Mutating a nanobody against a TerB family protein

The target is a TerB family tellurite resistance protein from Ekhidna sp.: MNDKEKFRIMIQLALVDNQFEETERKFICDLAKQSNISSEELEEIITEELKKKTFEMDLNTDLGFDAKIEILADMVRVMKSDGKVYLSEIKFCEMIAKIFGFKEKSIGMLSKMLKDNGSADWPVLKDKMQKLKS

The binder begins as this nanobody: DVQLVESGGGLVQPGGSLRLSCAASESISSFDPMAWYRQGPGEQRELVAVIFGERIAFYADSVKGRFTISRDNAKNMVYLLMSNLRPEDTAVYYCNRYGEGPWGQGTQVTVSS

A model of the two together, with the target as the first chain:
Amino acid sequence: MNDKEKFRIMIQLALVDNQFEETERKFICDLAKQSNISSEELEEIITEELKKKTFEMDLNTDLGFDAKIEILADMVRVMKSDGKVYLSEIKFCEMIAKIFGFKEKSIGMLSKMLKDNGSADWPVLKDKMQKLKS
Amino acid sequence: DVQLVESGGGLVQPGGSLRLSCAASESISSFDPMAWYRQGPGEQRELVAVIFGERIAFYADSVKGRFTISRDNAKNMVYLLMSNLRPEDTAVYYCNRYGEGPWGQGTQVTVSS
């Protein structure tokens, strides 16, 4: 899995309808500490995305099943990080899920599971996502 | 209630270009993603492009690299720039919020040699 790609998508989600809020920034930074992305690399990605005016999403659909679920789960966590969820963020996550080959309702299911558990019960989550493939 | 009116369609030759416009009757929330759809003769309506805010666009594979969606929230406008048009792009094109909704009359695009 390309960790830079994952963090780029999460930053794009955070920028969908508002400026990059400090709560979302802190959450993304904390996730980066658990990954192969240095703080310098993360700041470069943030700077690049903030400079863009308009761009076409270029998603890598060759990712494996587990990688796609990890990305969607982390996107849902970012979306919920400040306690406010906007329709545009939901729709963005649903679009990414569809491109990855999942039903749109998979985002609602992820949101429910991640809230109810605090941490992912990975085997259960994967089983449910397998059943939500388009 | 925001009303959306599509315009800019017409008859063009293969390889030609058109710019479709979608005018909103009042300010559309910058948080509502906007989309273009199309429906060819005897076909189901399909998603062509989506824009989130003014920044992030998604495209159907059939139009990627040829079509560009854009949005000017200050003018309450959404655009679809279509280039290198092909006969299979012939359809009625509709603008709406991304998702299901009531559909307007659309604007006809016909690509014919």

The site combines a target helix bearing Lys91, Phe92 and Met95, a patch around Val16, and a loop containing Phe55 and Met57. The binder's CDR2 pairs with that loop, backbone to backbone, while CDR1 and CDR3 meet the helix. Numbering is sequential along each chain and follows no antibody scheme. All structures and outcomes here are computed, and none is measured in a laboratory.

1. What happens if the binder takes Ile56Leu and Tyr98Val together? Ile56 rests against target Gln12, Phe55, Met57 and Phe92, and Tyr98 against target Lys91 and Met95. The candidate ranks about level with the start, which stays the running best. Leu56 lets go of target Gln12, Val98 meets target Lys98, and binder Asp32 gains a salt bridge to target Lys91, so gains may offset losses.

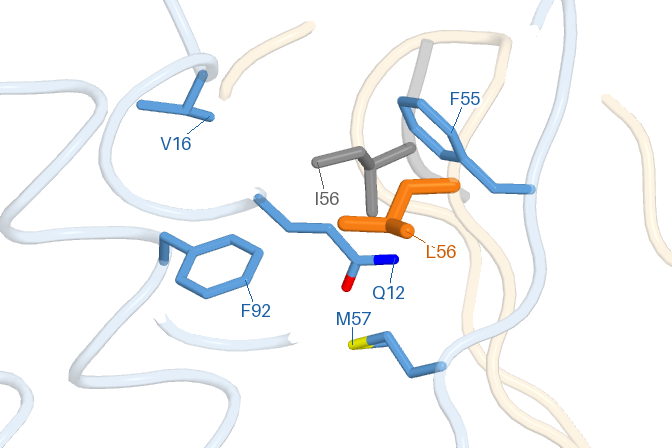
Ile56Leu near target Gln12, Phe55 and Phe92, with the old side chain gray, the new one orange and target residues blue. Throughout, dashed lines are the polar contacts of just the one model drawn; the description keeps to bonds found in a majority of the models.

2. How do Gly53Pro and Arg55Asn fare? Binder Gly53 grazes target Val16, while Arg55 hydrogen-bonds to the target backbone at Glu49, Lys52 and Phe55. The pair ranks far lower and cannot be placed reliably. Proline may strain the CDR2 turn, or asparagine may lack arginine's reach.

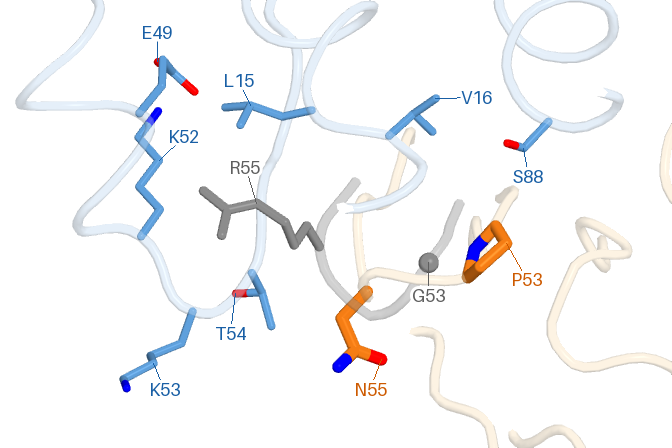
Gly53Pro and Arg55Asn near target Val16, Glu49 and Lys52.

3. What about replacing two binder acids, through Asp32Ile and Glu54Tyr? Asp32 only brushes target Leu87, and the backbone of Glu54 hydrogen-bonds to target Thr54. Predicted binding diminishes sharply. With no dependable structure, there are no contacts to explain why.

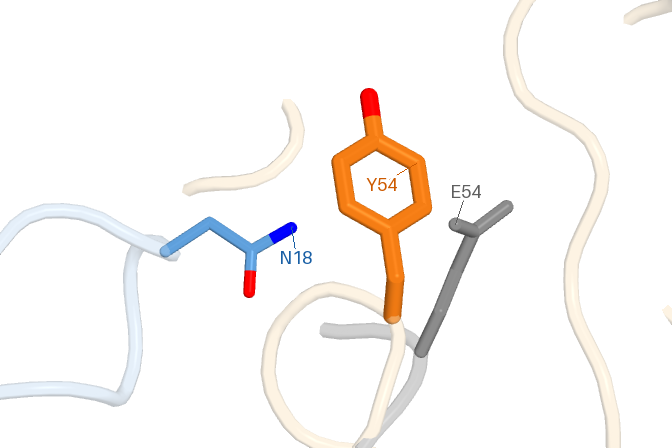
Glu54Tyr with target Asn18.

4. And Gly53Trp with Glu54Leu, where the binder skims target Val16 and bonds to target Thr54? This candidate ranks far below the running best, its position uncertain. The turn may need glycine's flexibility or small size, though neither mutation is tested alone.

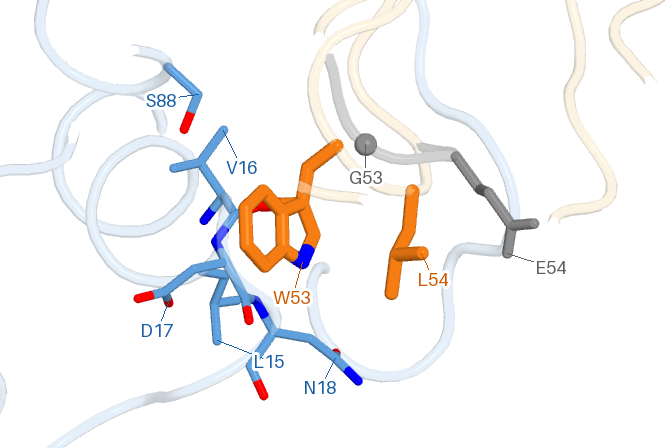
Gly53Trp and Glu54Leu near target Leu15, Val16 and Asn18.

5. What does Phe52Leu do, given that this binder ring lies against target Val16, Lys91 and Phe92? It is predicted to boost binding and gives the new running best. Leu52 trades target Val16 for Met95, and binder Phe31 moves onto target Leu87, Ser88 and Lys91. The smaller side chain may let CDR1 settle along the helix.

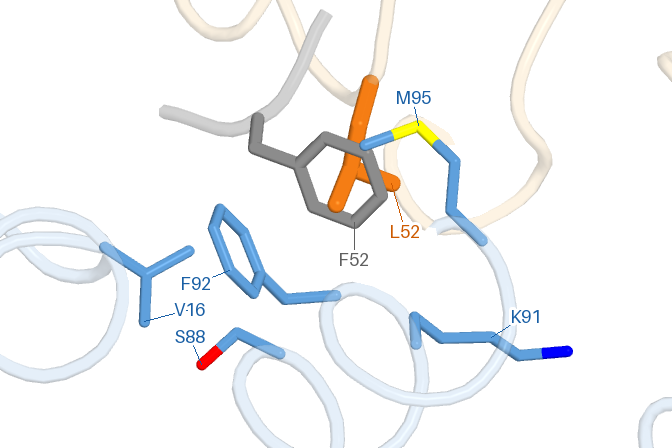
Phe52Leu among target Val16, Lys91, Phe92 and Met95.

6. How does Ile56Leu behave by itself, now that binder Ile56 touches target Val16, Phe55, Met57 and Phe92? The candidate is predicted to bind much more weakly. Leu56 leaves target Val16 for Met95, so its branching may fit less well. Since candidate 1 tolerates the same mutation, the cost seems to depend on the surrounding residues.

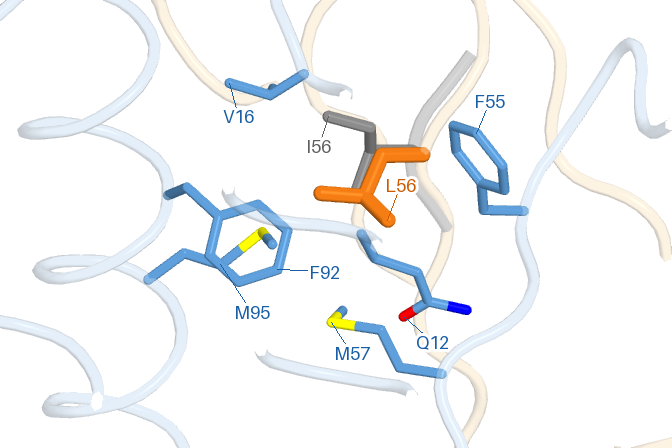
Ile56Leu among target Val16, Phe55, Phe92 and Met95.

7. What follows from Leu52Tyr plus Arg55Gly? Binder Leu52 contacts target Lys91, Phe92 and Met95, while Arg55 hydrogen-bonds to target Val16, Asn18 and Phe55. The result ranks far lower, with no trustworthy binding arrangement. Tyrosine's hydroxyl may crowd the helix, or losing the arginine side chain may loosen CDR2.

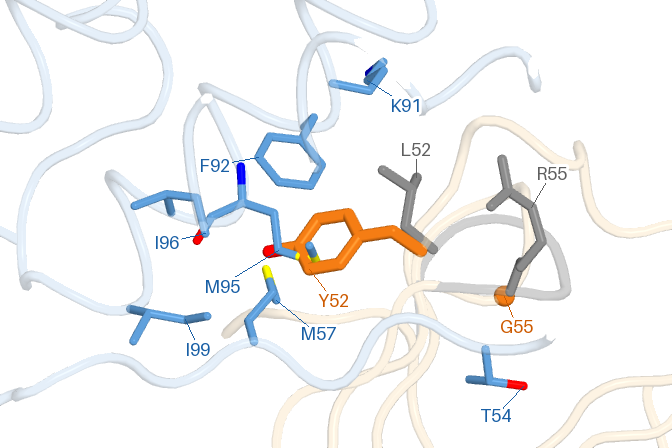
Leu52Tyr and Arg55Gly, overlaid on the earlier pose, near target Thr54, Phe92 and Met95.

8. What if His56 replaces the binder isoleucine lying among target Val16, Phe55, Met57 and Phe92? Ile56His ranks higher and joins Leu52 in the running best. The histidine still touches target Val16, Phe55 and Phe92 and adds a hydrogen bond to the backbone of target Gln12. Its flat, polar ring probably suits a greasy pocket with a backbone group at the edge.

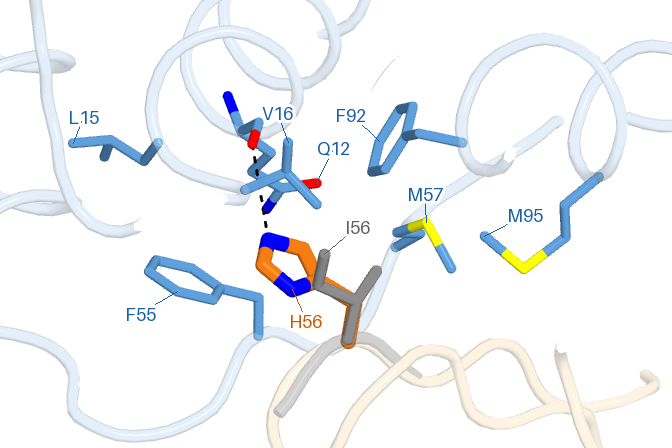
Ile56His among target Gln12, Val16, Phe55 and Phe92.

9. Next door, binder Ala57 pairs its backbone with target Phe55 and Met57, so what does Ala57Tyr bring? It is predicted to diminish binding greatly. The pairing survives and the ring reaches target Thr54 and Glu56, but binder His56 loses its bond to target Gln12. Extra bulk may nudge the neighbouring histidine out of place.

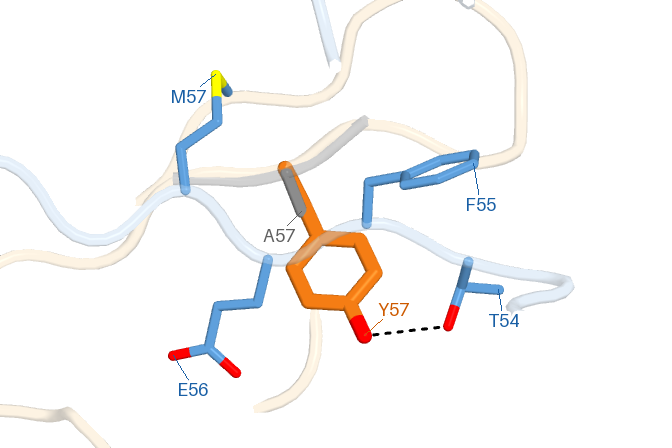
Ala57Tyr beside target Thr54, Phe55, Glu56 and Met57.

10. Where do Phe58Lys and Tyr98Phe lead? Binder Phe58 leans on target Leu59 and Ile99, while Tyr98 touches target Met95 and hydrogen-bonds with target Lys98 and Ile99. The candidate ranks far lower and finds no convincing placement. A charge on a hydrophobic patch could be responsible, as could the missing tyrosine hydroxyl.

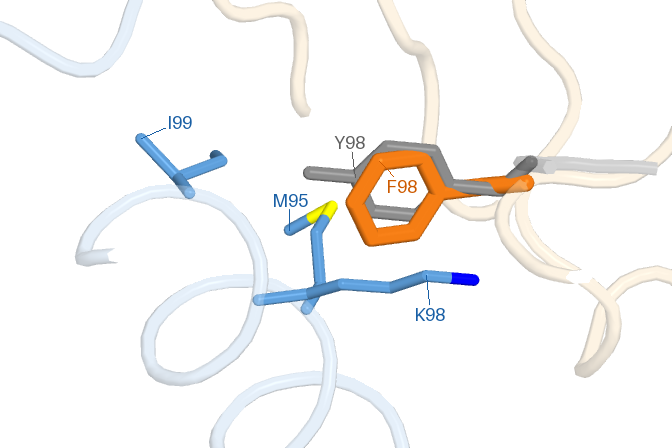
Tyr98Phe, overlaid on the earlier pose, near target Met95, Lys98 and Ile99.

11. What of Phe31Tyr combined with the reversal Leu52Phe? Binder Phe31 sits on target Leu87 and Ser88, and Leu52 on target Lys91, Phe92 and Met95. This candidate is predicted to bind more tightly and becomes the running best. Tyr31 adds target Lys91, Phe52 adds target Val16 and Ser88, and binder His56 picks up target Met57. Fuller packing is a plausible reason, though the credit cannot be divided between the mutations.

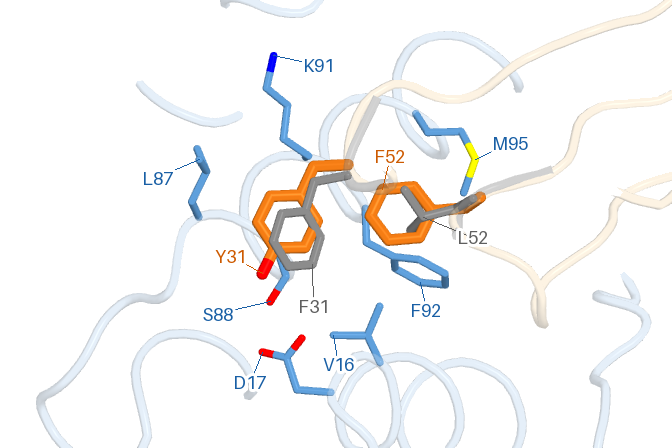
Phe31Tyr and Leu52Phe near target Val16, Leu87, Ser88 and Lys91.

12. How does Tyr98His compare, when binder Tyr98 spans target Met95, Lys98 and Ile99? It ranks lower. Histidine keeps that packing but lacks the hydrogen bond to the backbone of target Ile99, perhaps being too short. Binder His56 also loses target Gln12 and Val16, and a new salt bridge from binder Glu100 to target Lys98 apparently cannot compensate.

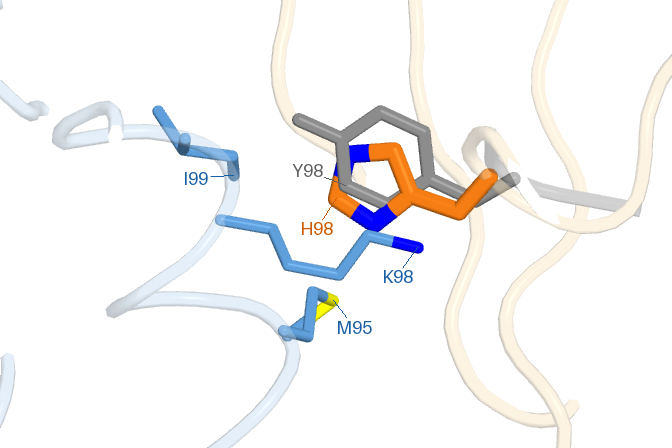
Tyr98His beside target Met95, Lys98 and Ile99.

13. Binder Gly99 scarcely reaches target Lys98, so what comes of Gly99Pro? The ranking is essentially unchanged, and the running best keeps glycine. Proline presses against target Lys98, but binder Tyr98 loses its backbone hydrogen bond to that lysine, possibly an even exchange.

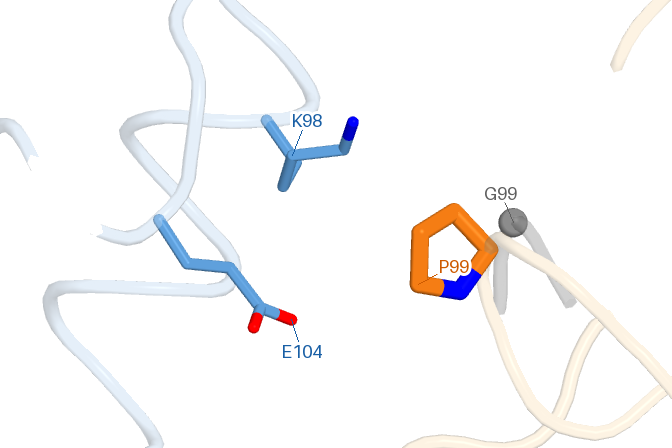
Gly99Pro near target Lys98 and Glu104.

14. What is the effect of Phe52Met with His56Asp? Both binder rings contact target Val16 and Phe92, and His56 bonds to target Gln12. Much weaker binding is predicted, and the geometry is unresolved. Burying aspartate's charge is a likely cost, although losing the phenylalanine ring may matter too.

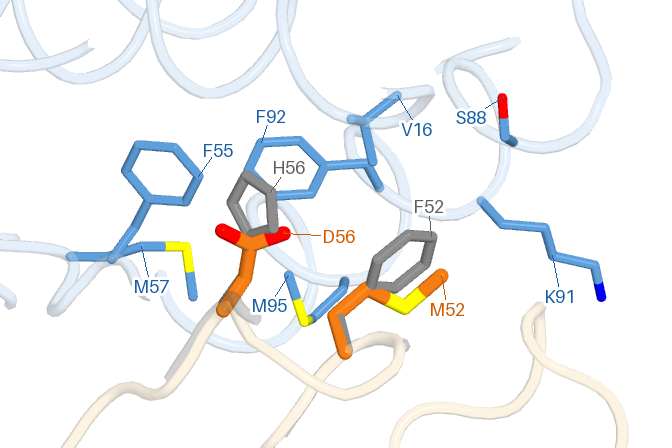
Phe52Met and His56Asp, overlaid on the earlier pose, near target Val16, Phe55 and Phe92.

15. How about Asp32Ser with Arg55Gly? Binder Asp32 now forms a salt bridge with target Lys91, and Arg55 hydrogen-bonds to target Asn18, Lys53 and Phe55. The pair ranks far lower, without a reliable model of the complex. Each mutation removes a charged side chain that engages the target, so either could contribute.

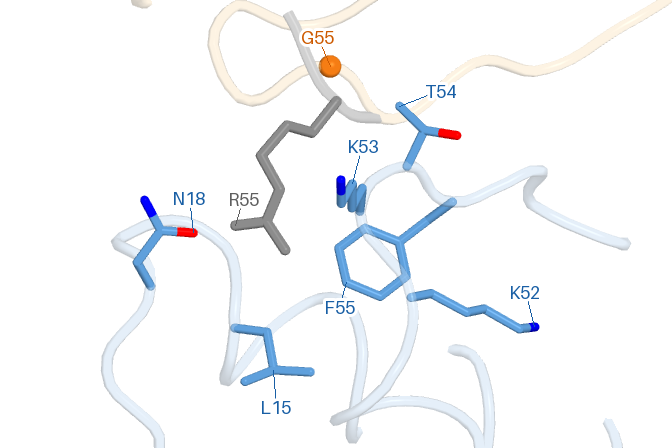
Arg55Gly, overlaid on the earlier pose, near target Asn18, Lys53 and Phe55.

16. What do His56Ile and Ala57Ile do, where the binder fills the pocket by target Gln12 and pairs with target Phe55 and Met57? They are predicted to diminish binding steeply. Ile56 touches only target Met57 and Phe92, while Ile57 keeps the pairing and adds target Thr54. The emptier pocket, the lost histidine bond and bulk at position 57 may all play a part.

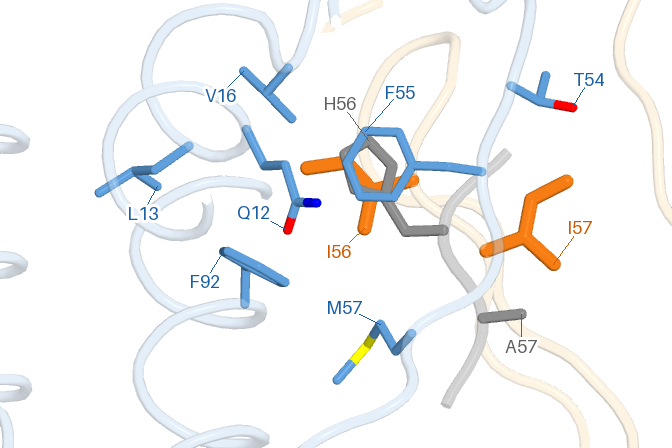
His56Ile and Ala57Ile near target Gln12, Thr54, Met57 and Phe92.

17. And Asp32Ile alone, replacing the binder's salt bridge partner for target Lys91? It ranks far lower. The binder shifts, Ile32 merely brushes target Leu87, and binder Tyr31 leaves target Ser88 and Lys91 for Asp17. Aspartate may help position CDR1 in a way that a branched hydrophobic residue cannot.

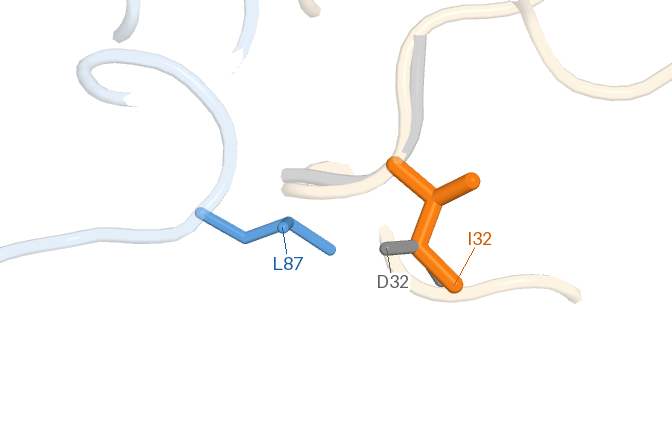
Asp32Ile near target Leu87, with the old binder overlaid on the new pose.

18. What happens with Tyr59Arg and Gly99Met? Binder Tyr59 lies against target Glu56, and Gly99 grazes target Lys98. The candidate ranks higher and becomes the running best. Arg59 forms a salt bridge with target Glu56, while Met99 lies along target Glu94, Lys98 and Glu104, its backbone bonding to that lysine. Either gain may outweigh the loss of the bridge between binder Asp32 and target Lys91.

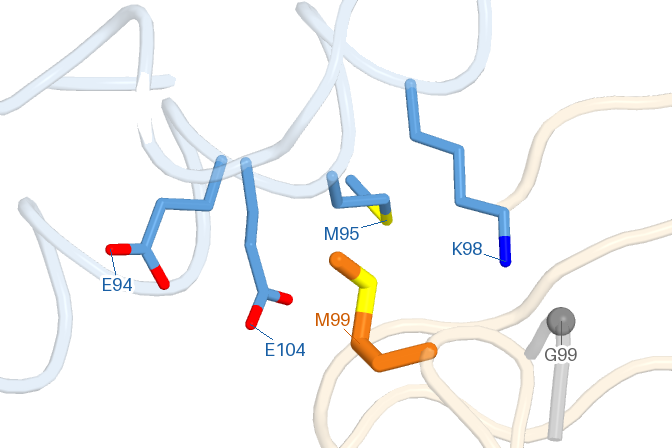
Gly99Met near target Glu94, Lys98 and Glu104, with the old binder overlaid on the new pose.

That candidate is the best overall, ranking far higher than the start, with a confidently predicted interface. It carries Phe31Tyr, Ile56His, Tyr59Arg and Gly99Met: DVQLVESGGGLVQPGGSLRLSCAASESISSYDPMAWYRQGPGEQRELVAVIFGERHAFRADSVKGRFTISRDNAKNMVYLLMSNLRPEDTAVYYCNRYMEGPWGQGTQVTVSS

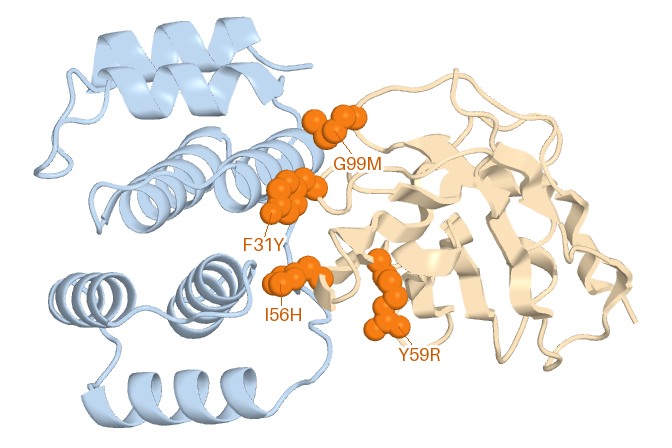
The whole final complex, with the target pale blue, the binder pale orange and side chains that differ from the start as orange spheres.

What, then, does this target want? The predictions favor a CDR2 that pairs with the backbone of target Phe55 and Met57, using a long, hydrogen-bonding Arg55 and a small Ala57. Between them, binder His56 fills the pocket at target Val16 and Phe92 and bonds to target Gln12. Hydrophobic binder residues at 50, 52 and 58 cover the helix, with leucine or phenylalanine serving at 52 according to context.

Around that core, they favor binder Tyr31 against target Leu87, Ser88 and Lys91, and binder Tyr98 and Met99 around target Lys98. Positive charge suits the target's acidic loop, where binder Arg59 meets Glu56 and the binder's framework Lys64 meets Asp58. The binder's Tyr31, Arg59 and Met99 are supported only by paired mutations.

The clearest things to avoid in the binder are isoleucine at 32, tyrosine at 57, leucine at 56 alongside Leu52 and, less severely, histidine at 98. Every candidate altering binder positions 53 to 55, or placing a charge at 56 or 58, also ranks far lower, though each carries two mutations.